Engineer: The target is the chaperone NapD from unclassified Roseateles.

Target sequence: MPAEMHIASVVVQVLPRLLDAAAAAVDRMPSARLHGRSASGKLVVTLDGNTAGEILDQVGELQGLPGVVNVALVYQHVEPEPEPEPCLQEEPRP

Starting binder sequence: SNFDLYLSKEFKEIMKDPEARKKLEKLLEKLEREGTIDIDEVEREFPGYSKRTLYAIAAFLFANYQ

The two are predicted to dock like this:
């Protein structure tokens, strides 16, 4: 399978008058997806990356958008490399 | 709540299902009580969804919680 899959979900709080601009900026980020937004200035976004650094870079990009007050990391999934092969673990099947 | 003014295509699919909406409400109530969500709880309510979708659901709940 391909390299590690890093997925983060974030809530971006932005000044409401800049909500549309922030949403458009998310749409321009190739590894980000906008899943929803609210009139109160919240965006629900997921970020993909091959490394934790790529996730952090995207969080920083969101934090730097005009009008963004906060980027709350809600959850992050980091799939480590598979564990080394276990010892012999073979179960007969009926 | 003002949050449901716009939903992505992916979330629109989920929100079409009345049972999925009830599950979201249940998870939101738990989030309001506990202040956090365990992704395993989300996966338990939405079995068979990709991790991306589960994480988007978690973020949606957090956005709605506030």

Analyst: All structures here are computed rather than measured, and so is every verdict on whether a mutation strengthens binding, weakens it or leaves it alone.

Engineer: The first mutant changes the binder's tyrosine 55 to methionine. Tyr55, in helix 4, lies against the target's Ile7, Tyr75, Gln76 and His77, and hydrogen-bonds to His77 and, through a backbone contact, Ser9.

Analyst: It is predicted to boost binding and becomes the running best. Met55 gives up the His77 hydrogen bond but keeps the rest and adds packing against the target's Ala8 and Ser9. A flexible side chain probably fits this strand surface better than a rigid ring.

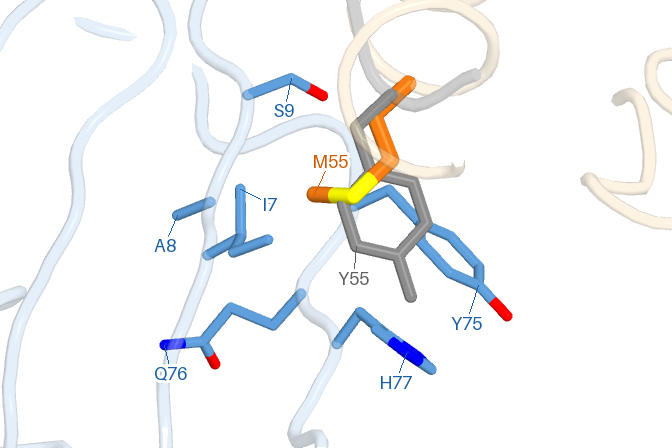
Tyrosine 55 to methionine beside the target's Ile7, Ala8, Ser9, Tyr75, Gln76 and His77, with the old side chain gray, the new one orange and target residues blue. Each close-up shows one of several predicted models, with close polar atoms joined by dashes; some don't hold up in repeat predictions, and the text doesn't count them.

Engineer: What about tyrosine 6 to valine? This binder strand residue rests on the target's Arg37, and their backbones share a hydrogen bond.

Analyst: The mutation is predicted to be neutral, so the running best stands. Val6 still touches Arg37, though without that bond, and the binder's Phe3 gains contact with the target's Val44. The ring seems dispensable.

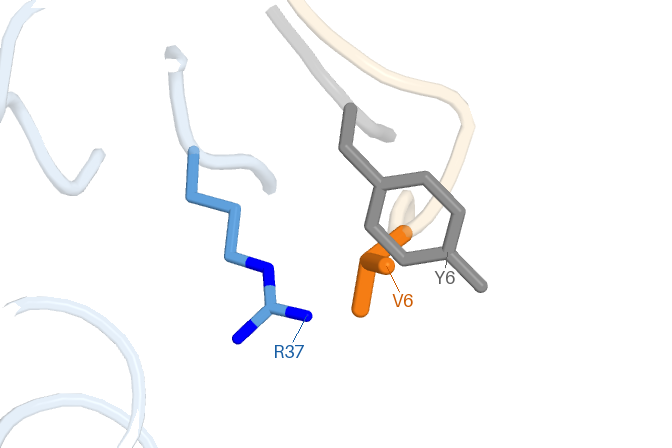
Tyrosine 6 to valine near the target's Arg37, with the old binder laid onto the new pose.

Engineer: And aspartate 4 to asparagine, in a binder loop that only grazes the target's Ser38 and Ser40?

Analyst: That is predicted to diminish binding and is dropped. Asn4 just brushes the target's Arg37. Losing a negative charge near that arginine may matter, but such faint contacts explain little.

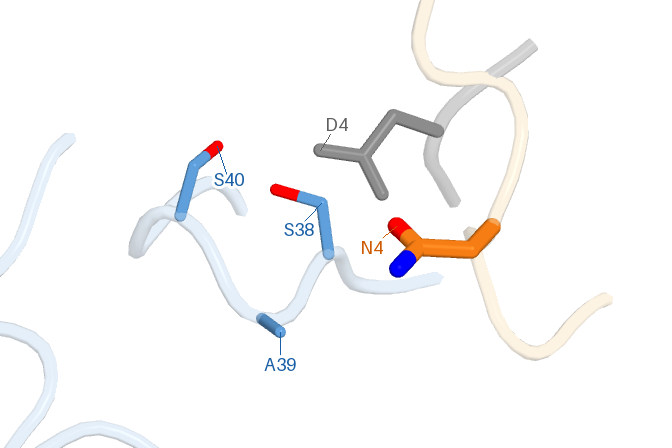
Aspartate 4 to asparagine near the target's Ser38, Ala39 and Ser40.

Engineer: Suppose we combine arginine 52 to tyrosine with methionine 55 to arginine. Met55 has the contacts you described. Arg52, also in helix 4, forms a salt bridge with the target's Asp48 and lies against His35, Thr46 and the like-charged Arg33.

Analyst: The pair is predicted to be strongly deleterious and is discarded. No reliable bound arrangement emerges. Removing the salt bridge or putting a charge into Met55's snug site could each be responsible.

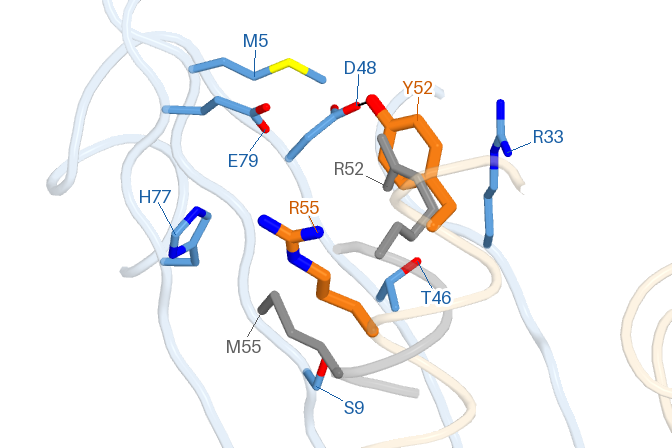
Arginine 52 to tyrosine and methionine 55 to arginine, with target residues including Ser9, Arg33, Asp48 and His77.

Engineer: Then take arginine 52 to phenylalanine alone, replacing that same partner of the target's Asp48.

Analyst: This is predicted to diminish binding sharply, so Arg52 stays. The binder's placement is again uncertain. A ring cannot form the salt bridge, which suggests that arginine is valuable here despite the target's nearby Arg33.

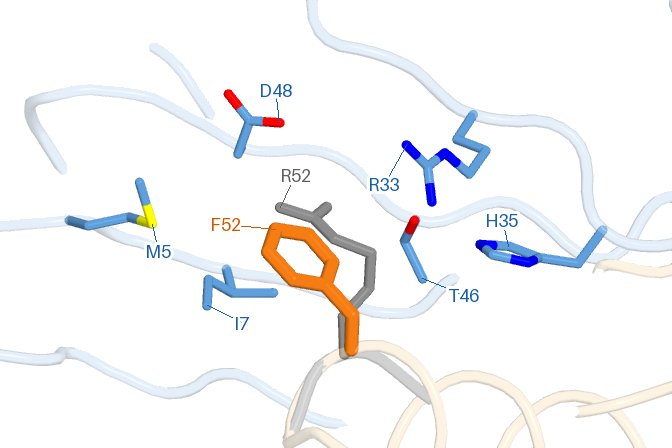
Arginine 52 to phenylalanine near the target's Arg33, His35, Thr46 and Asp48.

Engineer: How about glutamate 10 to glutamine with phenylalanine 60 to leucine? Glu10, in helix 1, scarcely reaches the target's His35, and Phe60, in helix 4, skims its Val44.

Analyst: Together they are predicted to be highly deleterious, and neither is kept. There is no trustworthy model of the complex, and the light original contacts don't explain why. Phe60 might support the binder's own fold.

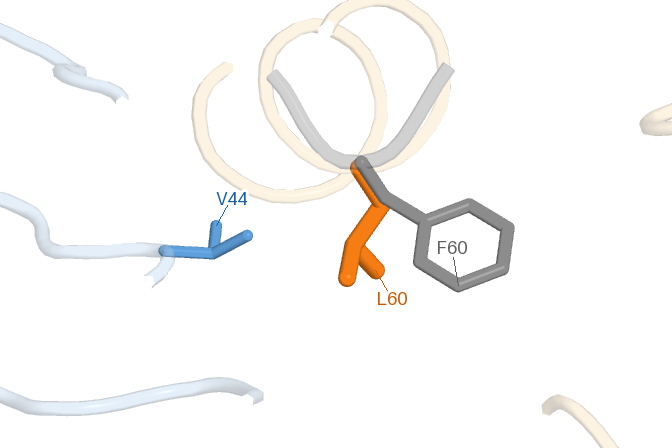
Phenylalanine 60 to leucine beside the target's Val44.

Engineer: This mutant pairs leucine 5 to phenylalanine with tyrosine 6 to valine. In the binder's strand, Leu5 touches the target's Arg37 and Ser38, while Tyr6 has its packing and backbone bond with Arg37.

Analyst: It is predicted to be beneficial, making it the running best. Phe5 spreads across the target's Gly36, Arg37, Ser38, Lys42 and Val44, and Val6 keeps the backbone bond. Since Val6 alone is predicted to be neutral, the ring's broader coverage is the likelier cause.

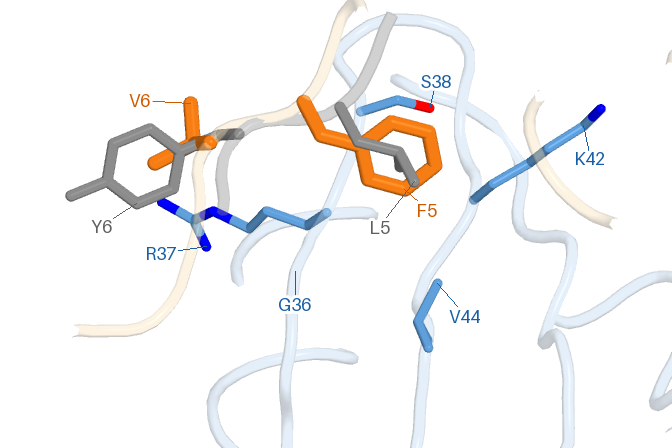
Leucine 5 to phenylalanine and tyrosine 6 to valine, with the target's Gly36, Arg37, Ser38, Lys42 and Val44.

Engineer: What happens with isoleucine 37 to glutamine? That binder loop residue makes a backbone hydrogen bond to the target's Tyr75.

Analyst: It is predicted to diminish binding greatly, and is set aside. Gln37 loses the bond and only brushes the target's Gln76. The binder's Ser8 also loses packing and a hydrogen bond at the target's His35, although its Ile39 gains contact with His77 and its Lys51 a salt bridge with Glu79. A hydrophobic side chain may be needed to hold the loop in position.

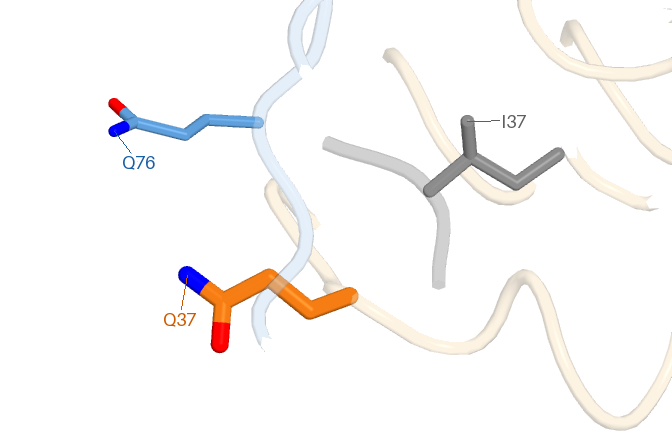
Isoleucine 37 to glutamine near the target's Gln76, with the old binder laid onto the new pose.

Engineer: Consider lysine 51 to arginine plus alanine 63 to tyrosine, both in helix 4. Lys51 leans on the target's His77, while Ala63 touches its Val11 and has a backbone hydrogen bond to Lys42.

Analyst: The combination is predicted to be severely deleterious and goes no further. It yields no dependable bound structure. Tyrosine may be too bulky where alanine sits against the target, but Arg51 could also contribute.

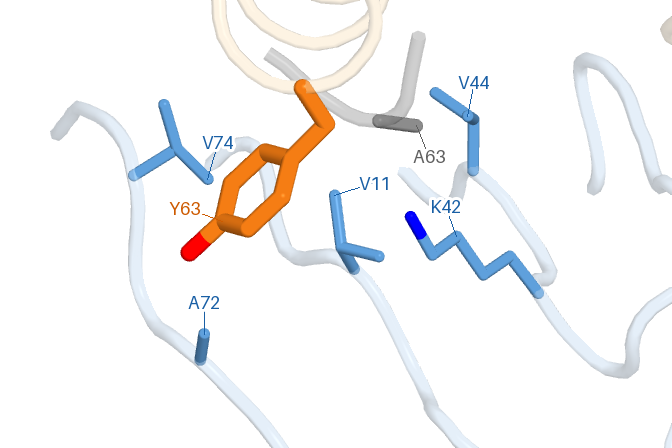
Alanine 63 to tyrosine among the target's Val11, Lys42, Val44, Ala72 and Val74.

Engineer: And phenylalanine 5 to tyrosine with alanine 59 to glutamate? Phe5 covers the target patch around Gly36 and Val44, and Ala59, in helix 4, meets the target's Val74.

Analyst: These are predicted to diminish binding steeply, leaving the running best unchanged. Where the binder sits is unclear. Both add polar groups at close contacts, and a charge against valine looks costly, though their effects can't be separated.

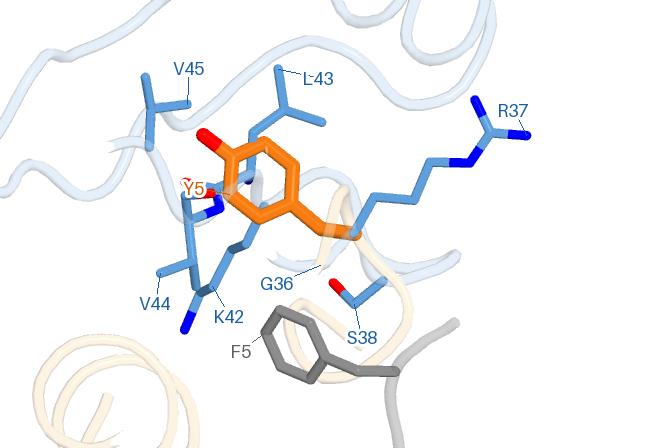
Phenylalanine 5 to tyrosine near the target's Gly36, Arg37, Ser38, Lys42 and Val44, with the mutant laid onto the earlier design's pose.

Engineer: Now try alanine 59 to valine with alanine 63 to glycine, at the binder's contacts with the target's Val74, Val11 and Lys42.

Analyst: This mutant is predicted to be strongly deleterious, so both alanines remain. No convincing complex results. Branched valine could crowd Val74, while glycine removes a methyl group from against Val11 and may loosen the helix.

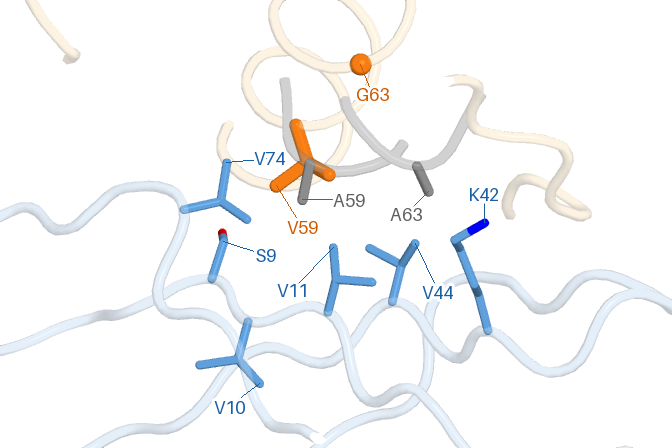
Alanine 59 to valine and alanine 63 to glycine, with target residues including Val11, Lys42 and Val74.

Engineer: What of lysine 51 to threonine with arginine 52 to lysine? Lys51 touches the target's His77, and Arg52 touches Thr46 and pairs with Asp48, close to Arg33.

Analyst: They are predicted to diminish binding substantially and aren't adopted. Yet Thr51 still meets His77, and Lys52 keeps the salt bridge and Thr46 contact while adding the target's Ile7. The contacts don't account for the loss. Arginine's broad, flat tip may matter, or threonine may suit the helix poorly.

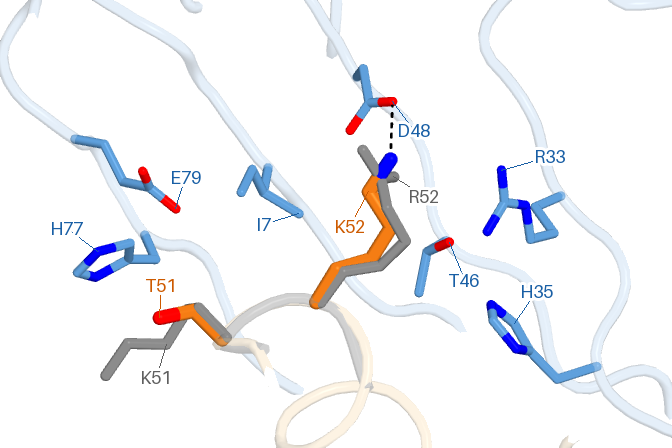
Lysine 51 to threonine and arginine 52 to lysine, with target residues including Ile7, Thr46, Asp48 and His77.

Engineer: How does phenylalanine 5 to isoleucine fare? The ring spans the target's Gly36 to Ser38, plus Lys42 and Val44.

Analyst: It is predicted to be deleterious, and Phe5 stays. Ile5 keeps the Gly36 to Ser38 stretch but misses Lys42 and Val44, probably because it is too short to reach the neighbouring strand.

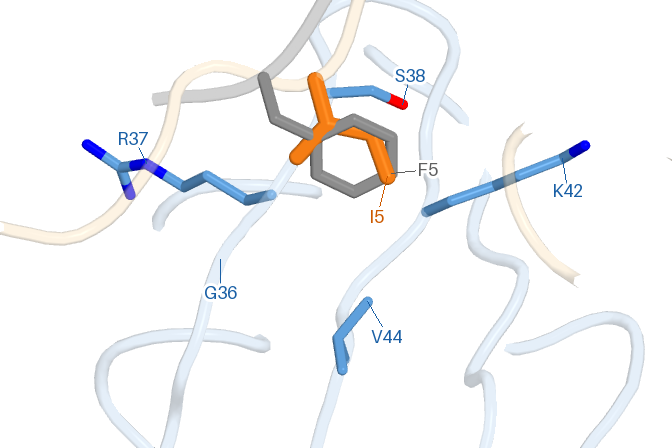
Phenylalanine 5 to isoleucine beside the target's Gly36, Arg37, Ser38, Lys42 and Val44.

Engineer: And alanine 58 to glycine, where helix 4 rests on the target's Tyr75?

Analyst: That is predicted to boost binding, and it joins the running best. Gly58 hardly touches Tyr75, so added contact isn't the explanation. Removing the methyl group might ease crowding against the ring.

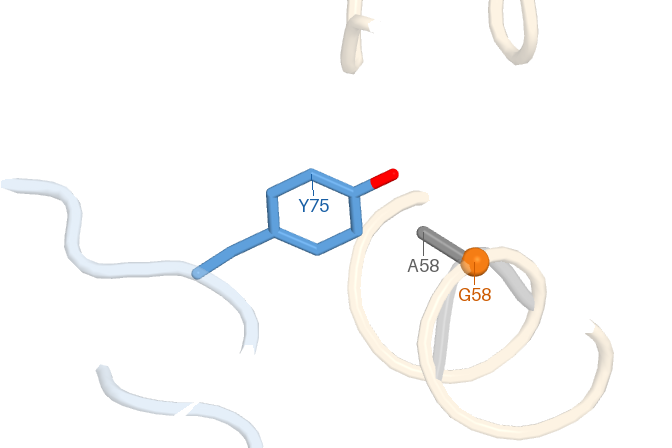
Alanine 58 to glycine beside the target's Tyr75.

Engineer: What about phenylalanine 5 to leucine, over that same target patch from Gly36 to Val44?

Analyst: The mutation is predicted to diminish binding and isn't kept. Leu5 only skims the target's His35 and Gly36. The binder's Ser8 loses packing and a hydrogen bond at His35, and its Glu10 loses a salt bridge with the target's Arg33. The ring seems to steady this whole edge.

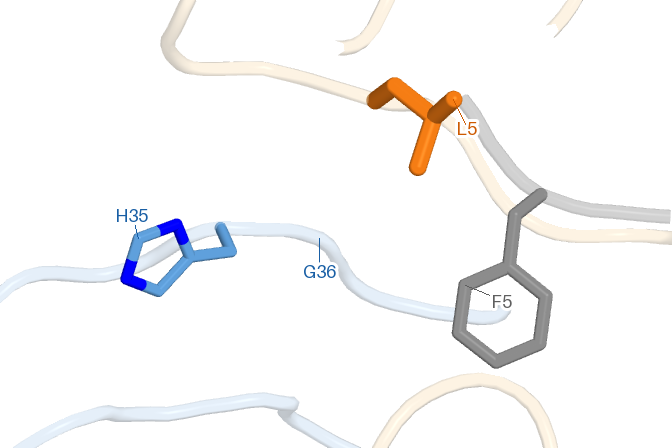
Phenylalanine 5 to leucine near the target's His35 and Gly36, with the old binder laid onto the new pose.

Engineer: And phenylalanine 5 to alanine, leaving a methyl group where the ring meets that patch?

Analyst: It is predicted to be deleterious, so the running best holds. Ala5 touches only the target's Arg37. The binder's Val6 loses its backbone bond to Arg37, and Ser8 suffers the same losses at the target's His35, again suggesting that the ring anchors its neighbours.

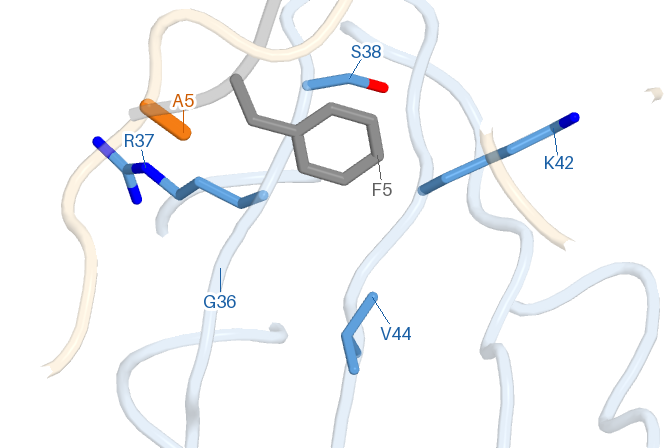
Phenylalanine 5 to alanine with the target's Gly36, Arg37, Ser38, Lys42 and Val44.

Engineer: Take serine 8 to aspartate with isoleucine 37 to leucine, both in binder loops. Ser8 lies against the target's His35 and hydrogen-bonds to its backbone through both side chain and backbone. Ile37 has the backbone bond to the target's Tyr75.

Analyst: The pair is predicted to be beneficial and becomes the running best. Asp8 keeps the packing and backbone pairing and now bonds to His35's side chain, while Leu37 preserves the Tyr75 bond. The binder's Arg52 gains packing on His35 and a hydrogen bond to the target's Thr46, though Phe60 leaves Val44. A carboxylate plausibly suits histidine, but either mutation could be responsible.

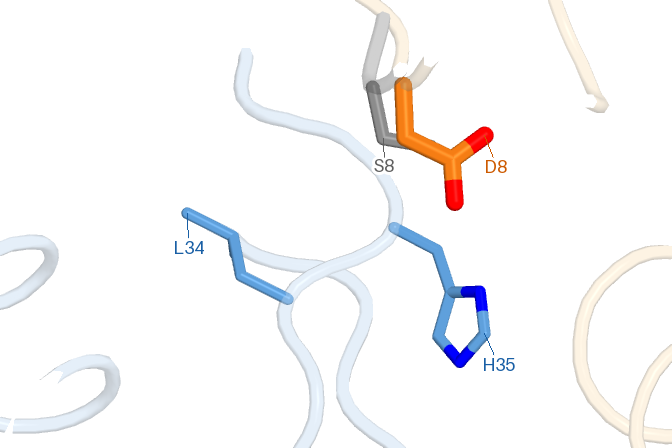
Serine 8 to aspartate beside the target's Leu34 and His35.

Engineer: What about phenylalanine 11 to leucine with lysine 51 to isoleucine? Phe11, in helix 1, just grazes the target's His35, and Lys51 rests on its His77.

Analyst: This mutant is predicted to boost binding, and both mutations are carried forward. Leu11 settles against His35 and Ile51 stays on His77, although the binder's Phe5 loses the target's Val44. Aliphatic side chains may fit these histidine rings well, but neither mutation can be credited alone.

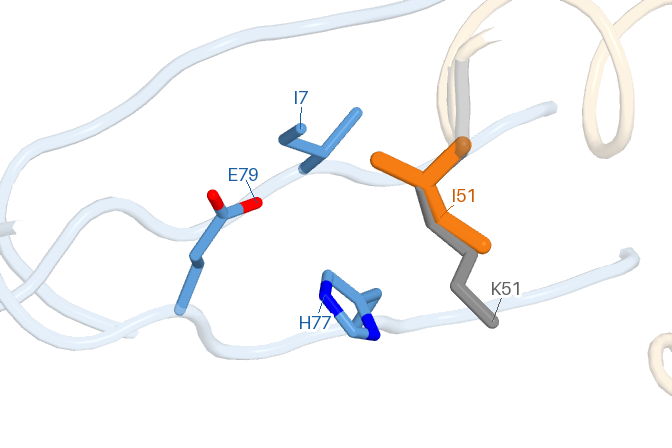
Lysine 51 to isoleucine near the target's Ile7, His77 and Glu79.

Engineer: Which design is best overall?

Analyst: That one, carrying Phe5, Val6, Asp8, Leu11, Leu37, Ile51, Met55 and Gly58. It is predicted to bind far better than the starting design, with a confidently modelled interface.

Final binder sequence: SNFDFVLDKELKEIMKDPEARKKLEKLLEKLEREGTLDIDEVEREFPGYSIRTLMAIGAFLFANYQ

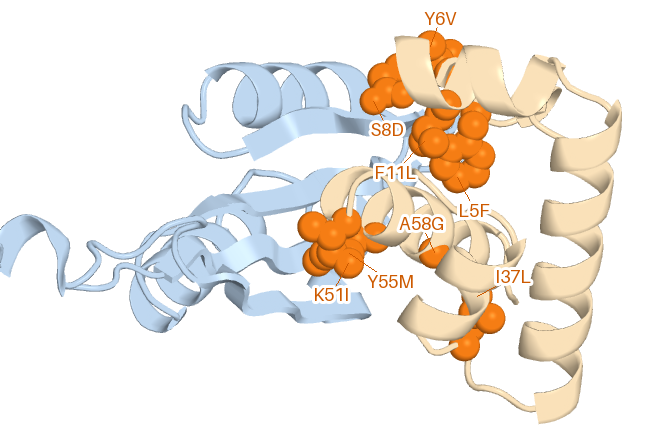
The whole final complex, with the target pale blue, the binder pale orange and side chains that differ from the start as orange spheres.

Engineer: So what does this target want from a binder?

Analyst: The predictions favor a helix laid across the target's strands. On the binder, that means flexible Met55 over the target's Ile7 to Ser9 and Tyr75 to His77, and Arg52 paired with Asp48. Small residues suit the close approaches: Gly58 by the target's Tyr75, Ala59 on Val74 and Ala63 on Val11. The binder's Ile39, Ala56 and Phe62 also make contact but are untested.

Along the target's His35 to Ser38 edge, the predictions favor phenylalanine at binder position 5 and backbone pairing from positions 6 and 8. They also favor a hydrophobic residue at binder position 37. Asp8, Leu11 and Ile51 against the target's histidines look useful, though each is supported only as part of a pair.

They argue against smaller aliphatic residues at position 5, a ring at 52, glutamine at 37 and asparagine at 4. Replacing Ala59, Phe60 or Ala63 also looks risky, but that evidence comes only from double mutants.